The target is a ubiquitin-like protease family profile domain-containing protein from Pleosporales.

Target sequence, possibly a single domain: MSTVTELLEDWSIYVIMSLRGANPGFHWGLFVPTNKPQGYVWHATNVGGGWTMEEKITSGIPNSMSLCLAFKVGTVNSSNWDTLRSTLHQVPAEGQPSPNTGEDFSCRTWVEDSLLALHNASIIQLSKAIQTIEEDVLRVAESNRRPVESGTGAAMIWNQTGFTTTST

Starting nanobody, numbered sequentially along the chain: QVQLQESGGGLVQAGGSLRLSCAASGITFNIFSMAWYRQTPGKQRERIAIIYNTGSTYYVDSVKGRFTISRDDAKNTMYLQMNSLIPEDTAVYYCNLRESGWDSGRNFWGRGTQVTVSS

Here is the predicted structure of the unmutated complex.
Amino acid sequence: MSTVTELLEDWSIYVIMSLRGANPGFHWGLFVPTNKPQGYVWHATNVGGGWTMEEKITSGIPNSMSLCLAFKVGTVNSSNWDTLRSTLHQVPAEGQPSPNTGEDFSCRTWVEDSLLALHNASIIQLSKAIQTIEEDVLRVAESNRRPVESGTGAAMIWNQTGFTTTST
Amino acid sequence: QVQLQESGGGLVQAGGSLRLSCAASGITFNIFSMAWYRQTPGKQRERIAIIYNTGSTYYVDSVKGRFTISRDDAKNTMYLQMNSLIPEDTAVYYCNLRESGWDSGRNFWGRGTQVTVSS
Repeated sequence: MSTVTELLEDWSIYVIMSLRGANPGFHWGLFVPTNKPQGYVWHATNVGGGWTMEEKITSGIPNSMSLCLAFKVGTVNSSNWDTLRSTLHQVPAEGQPSPNTGEDFSCRTWVEDSLLALHNASIIQLSKAIQTIEEDVLRVAESNRRPVESGTGAAMIWNQTGFTTTST
Repeated sequence: QVQLQESGGGLVQAGGSLRLSCAASGITFNIFSMAWYRQTPGKQRERIAIIYNTGSTYYVDSVKGRFTISRDDAKNTMYLQMNSLIPEDTAVYYCNLRESGWDSGRNFWGRGTQVTVSS
């Protein structure tokens, strides 16, 4: 059985979803391994009295005891790396409702808005509506909640190059 | 105990320059994102510059090209170089350190330093 680090692909763009302690739902972010287990994380956070986006380099994601899912949405290379980073920094992260859906701001809506921005910048190609992607990743992450919570399972790594649903 | 101390504020003529420093004790910088905020009387505190542990920097439009944020993790010090100052830059300037870990976060604020730009 391959480890999480072995299954991750350097320079792939992942949606990552982690447990929120004992709370329902997930914390959502974007992850690009650059020299695994090291990589870049982007996520919206409200630590310190307001929503903001954080960019961080860390080696902690593949070995996180709370990680449930890493879902590949594309790849990045030296020609568009700077464009990916600048695109993510332009996605509003200050707590306003999503400009795409009108939903109240959350770490999830920031990731979904970011996926649309990356698509519009031609860094990834979304083949499904954002809400279909949301349903698919939630289904997979929820199926892995109990094994990860109990320490008996590891994160699921989904290395597909397009968005397909297996439920239809 | 974590303490942040801003320095380098003061009175300066329009068109002049200041360099603000933020020194930390009780922590090491290398895992933190670091930012400068400012607040004018009667207004909400505004983040004007941020530098991540990746080295990436971002600025609000009103200071872009005039202000430069930097960090020296070996000295546990963050800087804000402020050039071409205008009276609208008059404010209390605060340093902010945030650890935005995937599963946790800590957030620290300095006490602030006054910058006054006279015309």

All structures and binding outcomes described here are computed predictions, with no experimental measurement behind them.

## Mutant 1: S56D + D103E

Introducing S56D + D103E into the starting nanobody, the first template, gives a large predicted loss of affinity. In the template, CDR2 residue S56 hydrogen-bonds to target E55 and R85, and CDR3 residue D103 to target S66. The mutant cannot be placed reliably on the target, so neither the added charge nor the longer acid can be singled out.

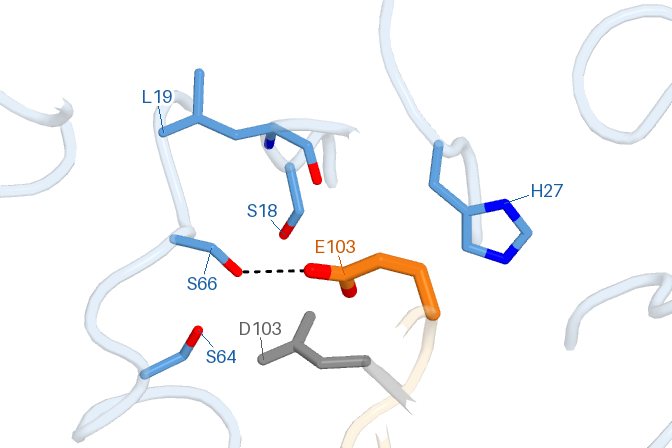
D103E near target S18, H27, S64 and S66, with the old side chain gray, the new one orange and target residues blue. Dashes in these pictures mark polar contacts in a single prediction; a bond that most other predictions lack is treated as absent in the text.

## Mutant 2: S56D + E99D

With S56D + E99D, the nanobody is predicted to bind more tightly. Binder D56 trades the serine's hydrogen bonds for a salt bridge to target R85, although it lies against the like-charged E55. In CDR3, E99 has no stable partner, whereas the shorter D99 forms a salt bridge with target K56. Either ion pair could explain the gain, and D56 is evidently tolerated in this combination. This mutant becomes the template.

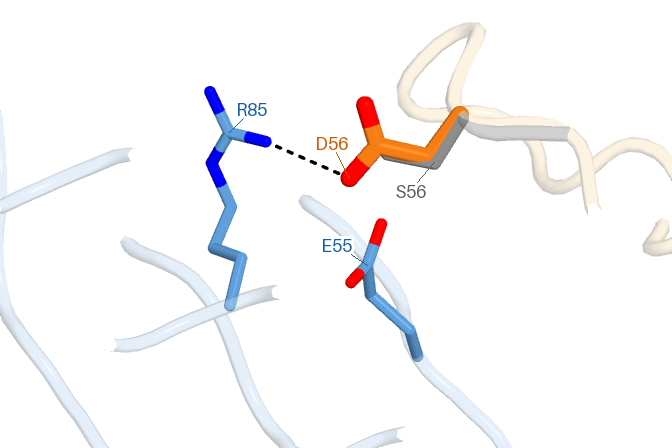
S56D beside target E55 and R85.

## Mutant 3: Y58W + G101T

Y58W + G101T scores far below the template. Binder Y58 rests against target H89, while G101 in CDR3 only grazes target H43 and K56. The larger indole may fit poorly, or a branched threonine may restrict the loop, but no dependable complex is available to distinguish these explanations.

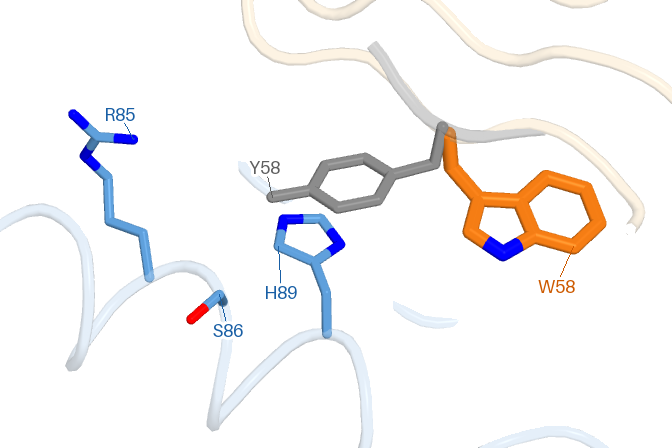
Y58W superimposed on the template's pose, with target R85, S86 and H89.

## Mutant 4: S33D + S104T + G105N

Predicted affinity is much lower for S33D + S104T + G105N, and its binding mode is unresolved. In the template, CDR1 residue S33 hydrogen-bonds to target E54, S104 has no consistent contact, and G105 brushes target V47. An aspartate facing E54 could be repelled, though the two CDR3 mutations may also contribute.

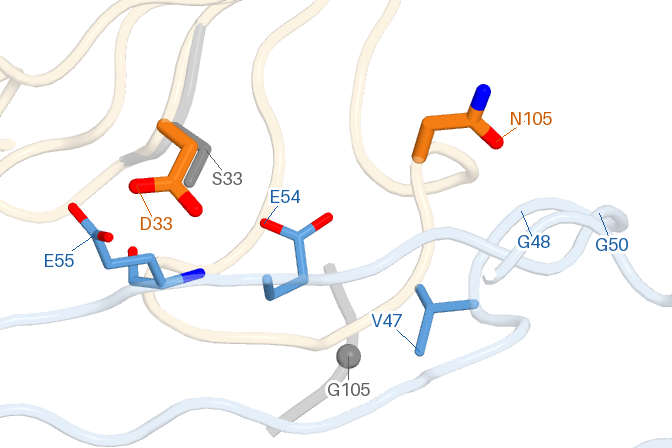
S33D and G105N overlaid on the template's pose, near target V47, G48, E54 and E55.

## Mutant 5: I31E + G105S

I31E + G105S brings a predicted gain. Binder I31 scarcely reaches target K56, but E31 lies along the lysine and forms a salt bridge, giving it an acidic partner in CDR1 as well as CDR3. Binder S105 also packs against target V47, which the glycine only skims. Both contacts plausibly help, and both mutations are carried forward.

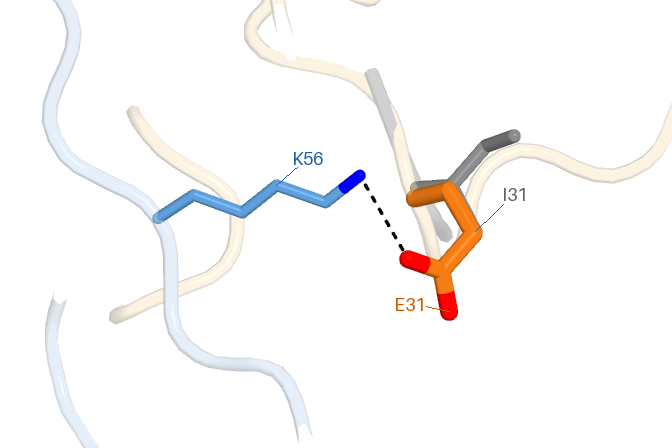
I31E next to target K56.

## Mutant 6: T54I + D56N

The T54I + D56N mutant is predicted to bind far more weakly. Binder T54 nestles among target Y40, E55, K56 and I57 and hydrogen-bonds to E55, while binder D56 pairs with target R85. Isoleucine lacks the hydroxyl and asparagine the charge. Either omission could matter, although the mutant yields no reliable structure in which to check.

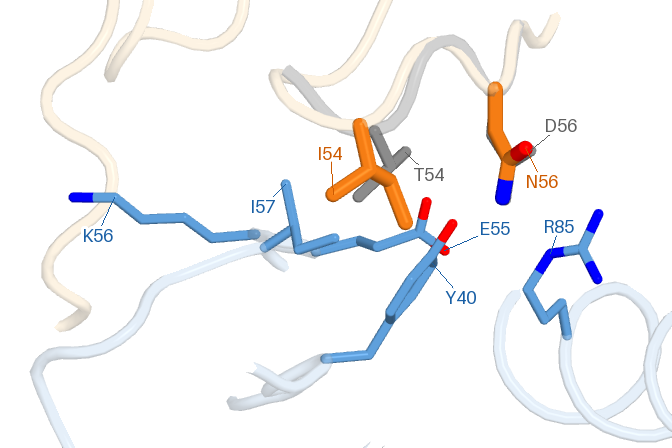
T54I and D56N placed on the template's pose, among target Y40, E55, K56, I57 and R85.

## Mutant 7: T54S + D99E + S100Q

A large predicted loss follows T54S + D99E + S100Q, with no well-defined complex. Serine keeps the hydroxyl of binder T54 but lacks its methyl group, and D99E restores the glutamate that earlier made no steady contact with target K56. Glutamine needs more room than binder S100, which sits against target T45 and E54 and hydrogen-bonds through its backbone to H43. Any of these changes could be responsible.

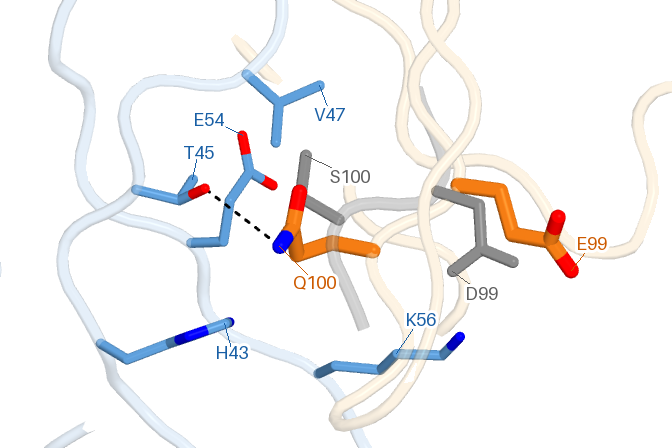
S100Q and D99E with target H43, T45, V47, E54 and K56.

## Mutant 8: N53K + S100N

For N53K + S100N, predicted affinity falls sharply. Binder N53 lies against target K56 and hydrogen-bonds to the backbone of I57. A lysine could forfeit that bond and bring positive charge next to K56, while binder N100 might disturb the fit against target T45 and E54. Both ideas are tentative because the mutant's placement is uncertain.

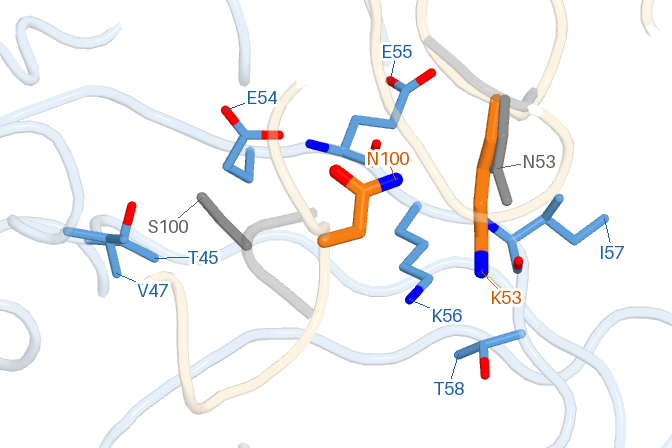
S100N and N53K mapped onto the template's pose, near target T45, E54, K56 and I57.

## Mutant 9: S33K + N53A

S33K + N53A scores far below the template and finds no convincing orientation. Alanine cannot reproduce the side-chain hydrogen bond from binder N53 to target I57. Lysine could in principle complement target E54, the partner of binder S33, but may be too long for the space that serine occupies.

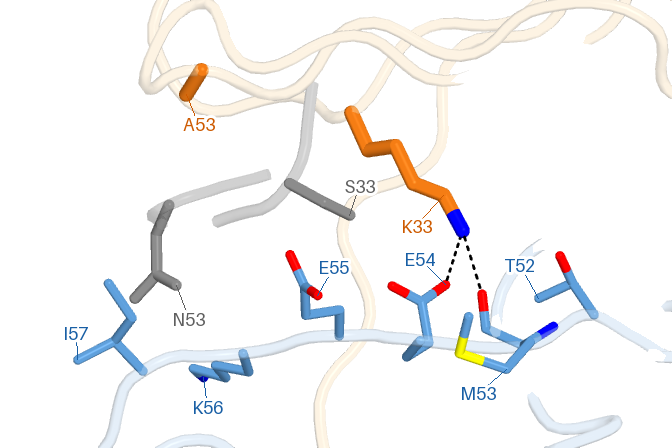
S33K and N53A along target residues T52 to I57.

## Mutant 10: E31Q + G101N

E31Q + G101N produces a large predicted loss. Neutral Q31 gives up the packing and salt bridge with target K56, and N101 makes only glancing contact with target K56 and T58. The nanobody also shifts: its S33 and R47 lose hydrogen bonds to target E54 and T52, respectively, while its Y52 leaves E54, hydrogen-bonds to E55 and meets K56. These new contacts apparently do not offset the missing charge, the altered loop, or both.

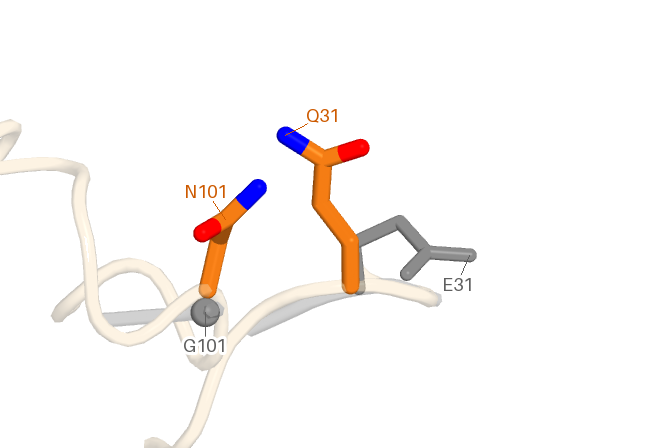
G101N and E31Q, with the template superimposed on the mutant's pose.

## Mutant 11: Y52F + S100F + N107S

Predicted affinity is higher with Y52F + S100F + N107S. Binder F52 keeps the tyrosine's packing against target E54, E55 and H89. F100 retains the backbone hydrogen bond to target H43 and the contact with E54, and now covers V47 and G48 instead of T45. S107 drops a marginal contact with target G48.

The new aromatic packing is a plausible source of the gain, though it is not tested alone. Hydrogen bonds from binder S33 to target E54 and from binder R47 to target T52 disappear, suggesting that neither is essential. All three mutations enter the template.

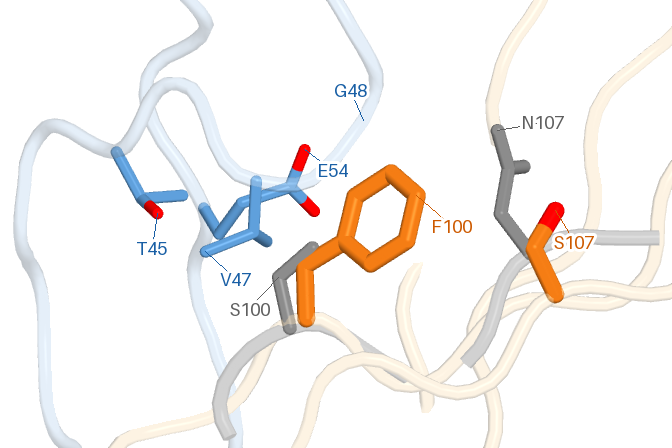
S100F and N107S beside target T45, V47, G48 and E54.

## Mutant 12: G101A + S105G

With G101A + S105G, binding is predicted to be much weaker. Binder A101 hardly contacts target H43, and the return to G105 loosens the packing against target V47. Elsewhere, binder E31, S33 and F100 gain interactions with target K56, E54 and T45, respectively, so contacts alone explain the size of the loss poorly. The loop may need the backbone freedom of glycine at position 101.

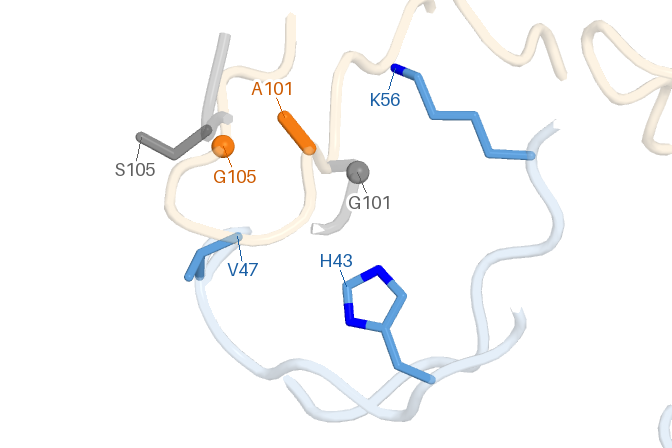
G101A and S105G near target H43, V47 and K56.

## Mutant 13: S33R + S105D

S33R + S105D leads to a large predicted loss. Binder R33 forms a salt bridge with target E54, which the template's serine only brushes, but binder R98 loses its own bridge to that glutamate. D105 largely withdraws from target V47, and binder F100 leaves target G48. New contacts from binder R98 to V47 and from D103 to target S66 seem insufficient compensation. One ion pair merely replaces another, and a carboxylate is probably a poor neighbor for valine.

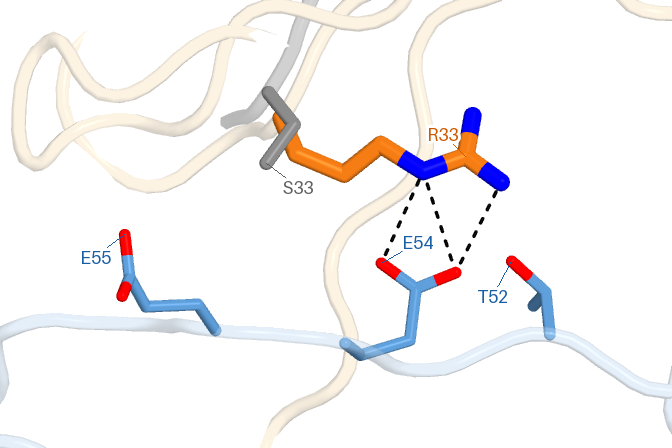
S33R with target T52, E54 and E55.

## Mutant 14: F52Y + D103E

F52Y + D103E leaves predicted affinity essentially unchanged, and the template is retained. Binder Y52 preserves the ring's packing and adds a hydrogen bond to the backbone of target M53. E103 hydrogen-bonds to target S64 and S66, which D103 only approaches. Such polar bonds may do little more than repay the cost of displacing water.

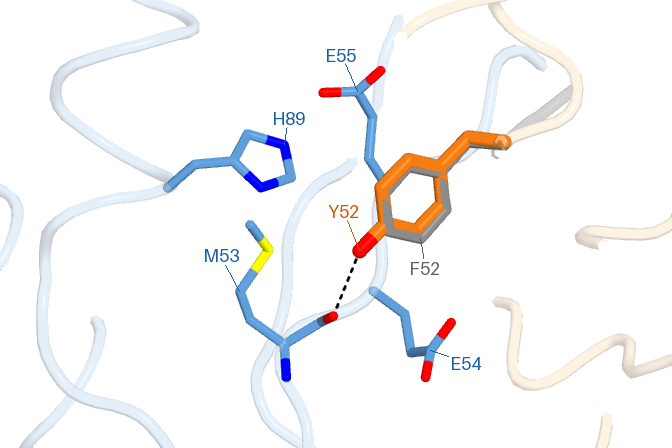
F52Y among target M53, E54, E55 and H89.

## Mutant 15: F52I + D99E + S105R

F52I + D99E + S105R is predicted to bind far more weakly. The mutations remove the ring that lies against target E54, E55 and H89, lengthen the acid paired with target K56, and put a bulky cation where serine meets target V47. Without a trustworthy complex, their effects cannot be separated.

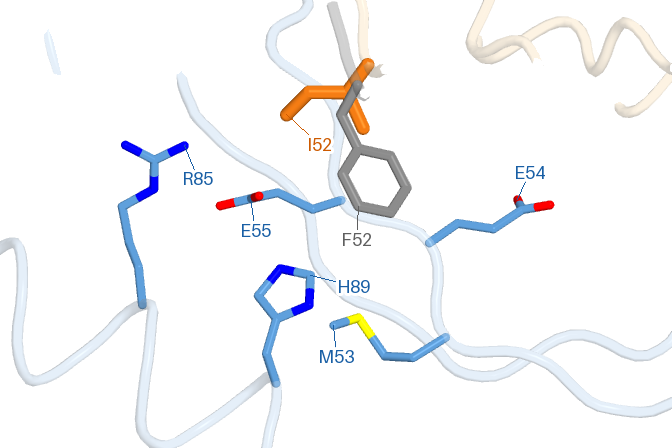
F52I with target M53, E54, E55, R85 and H89.

## What the predictions favor

The best design is mutant 11, which carries I31E + Y52F + S56D + E99D + S100F + G105S + N107S. It scores far above the starting nanobody, and its interface is predicted with confidence.

Final sequence: QVQLQESGGGLVQAGGSLRLSCAASGITFNEFSMAWYRQTPGKQRERIAIIFNTGDTYYVDSVKGRFTISRDDAKNTMYLQMNSLIPEDTAVYYCNLRDFGWDSSRSFWGRGTQVTVSS

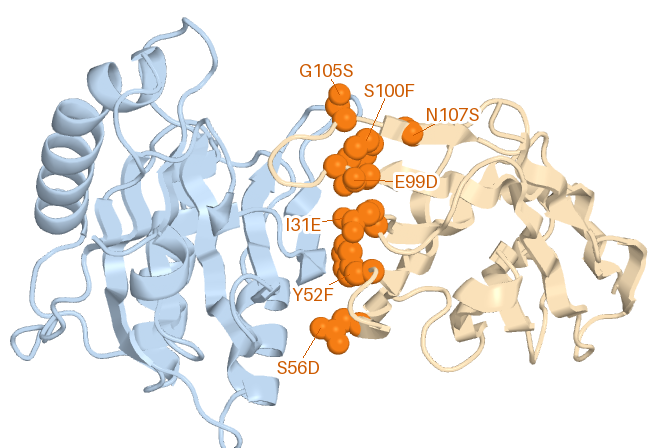
The final complex, with the target pale blue, the binder pale orange and side chains that differ from the start as orange spheres.

The predictions favor charges matched to particular target residues: binder E31 and D99 for K56, D56 for R85, and R98 for E54. They also favor aromatic packing, with phenylalanine or tyrosine at binder position 52, Y58 against target H89, and F100 over target V47 and G48. Binder W102 sits among target I16, S18, H27, W28, G29, V41, H43 and I61 and hydrogen-bonds to S18. It appears to be an anchor, although no mutant tests it.

Between these groups, compact residues are preferred: binder N53 and T54 for hydrogen bonds to the target's I57 backbone and to E55, serine at 33 and 105, and glycine at 101. The predictions argue against charge at binder positions 33 or 105, any side chain at 101, replacement of N53 or T54, and neutralizing the acids at 31 and 56. Because every mutant combines mutations, these preferences remain inferences about individual positions.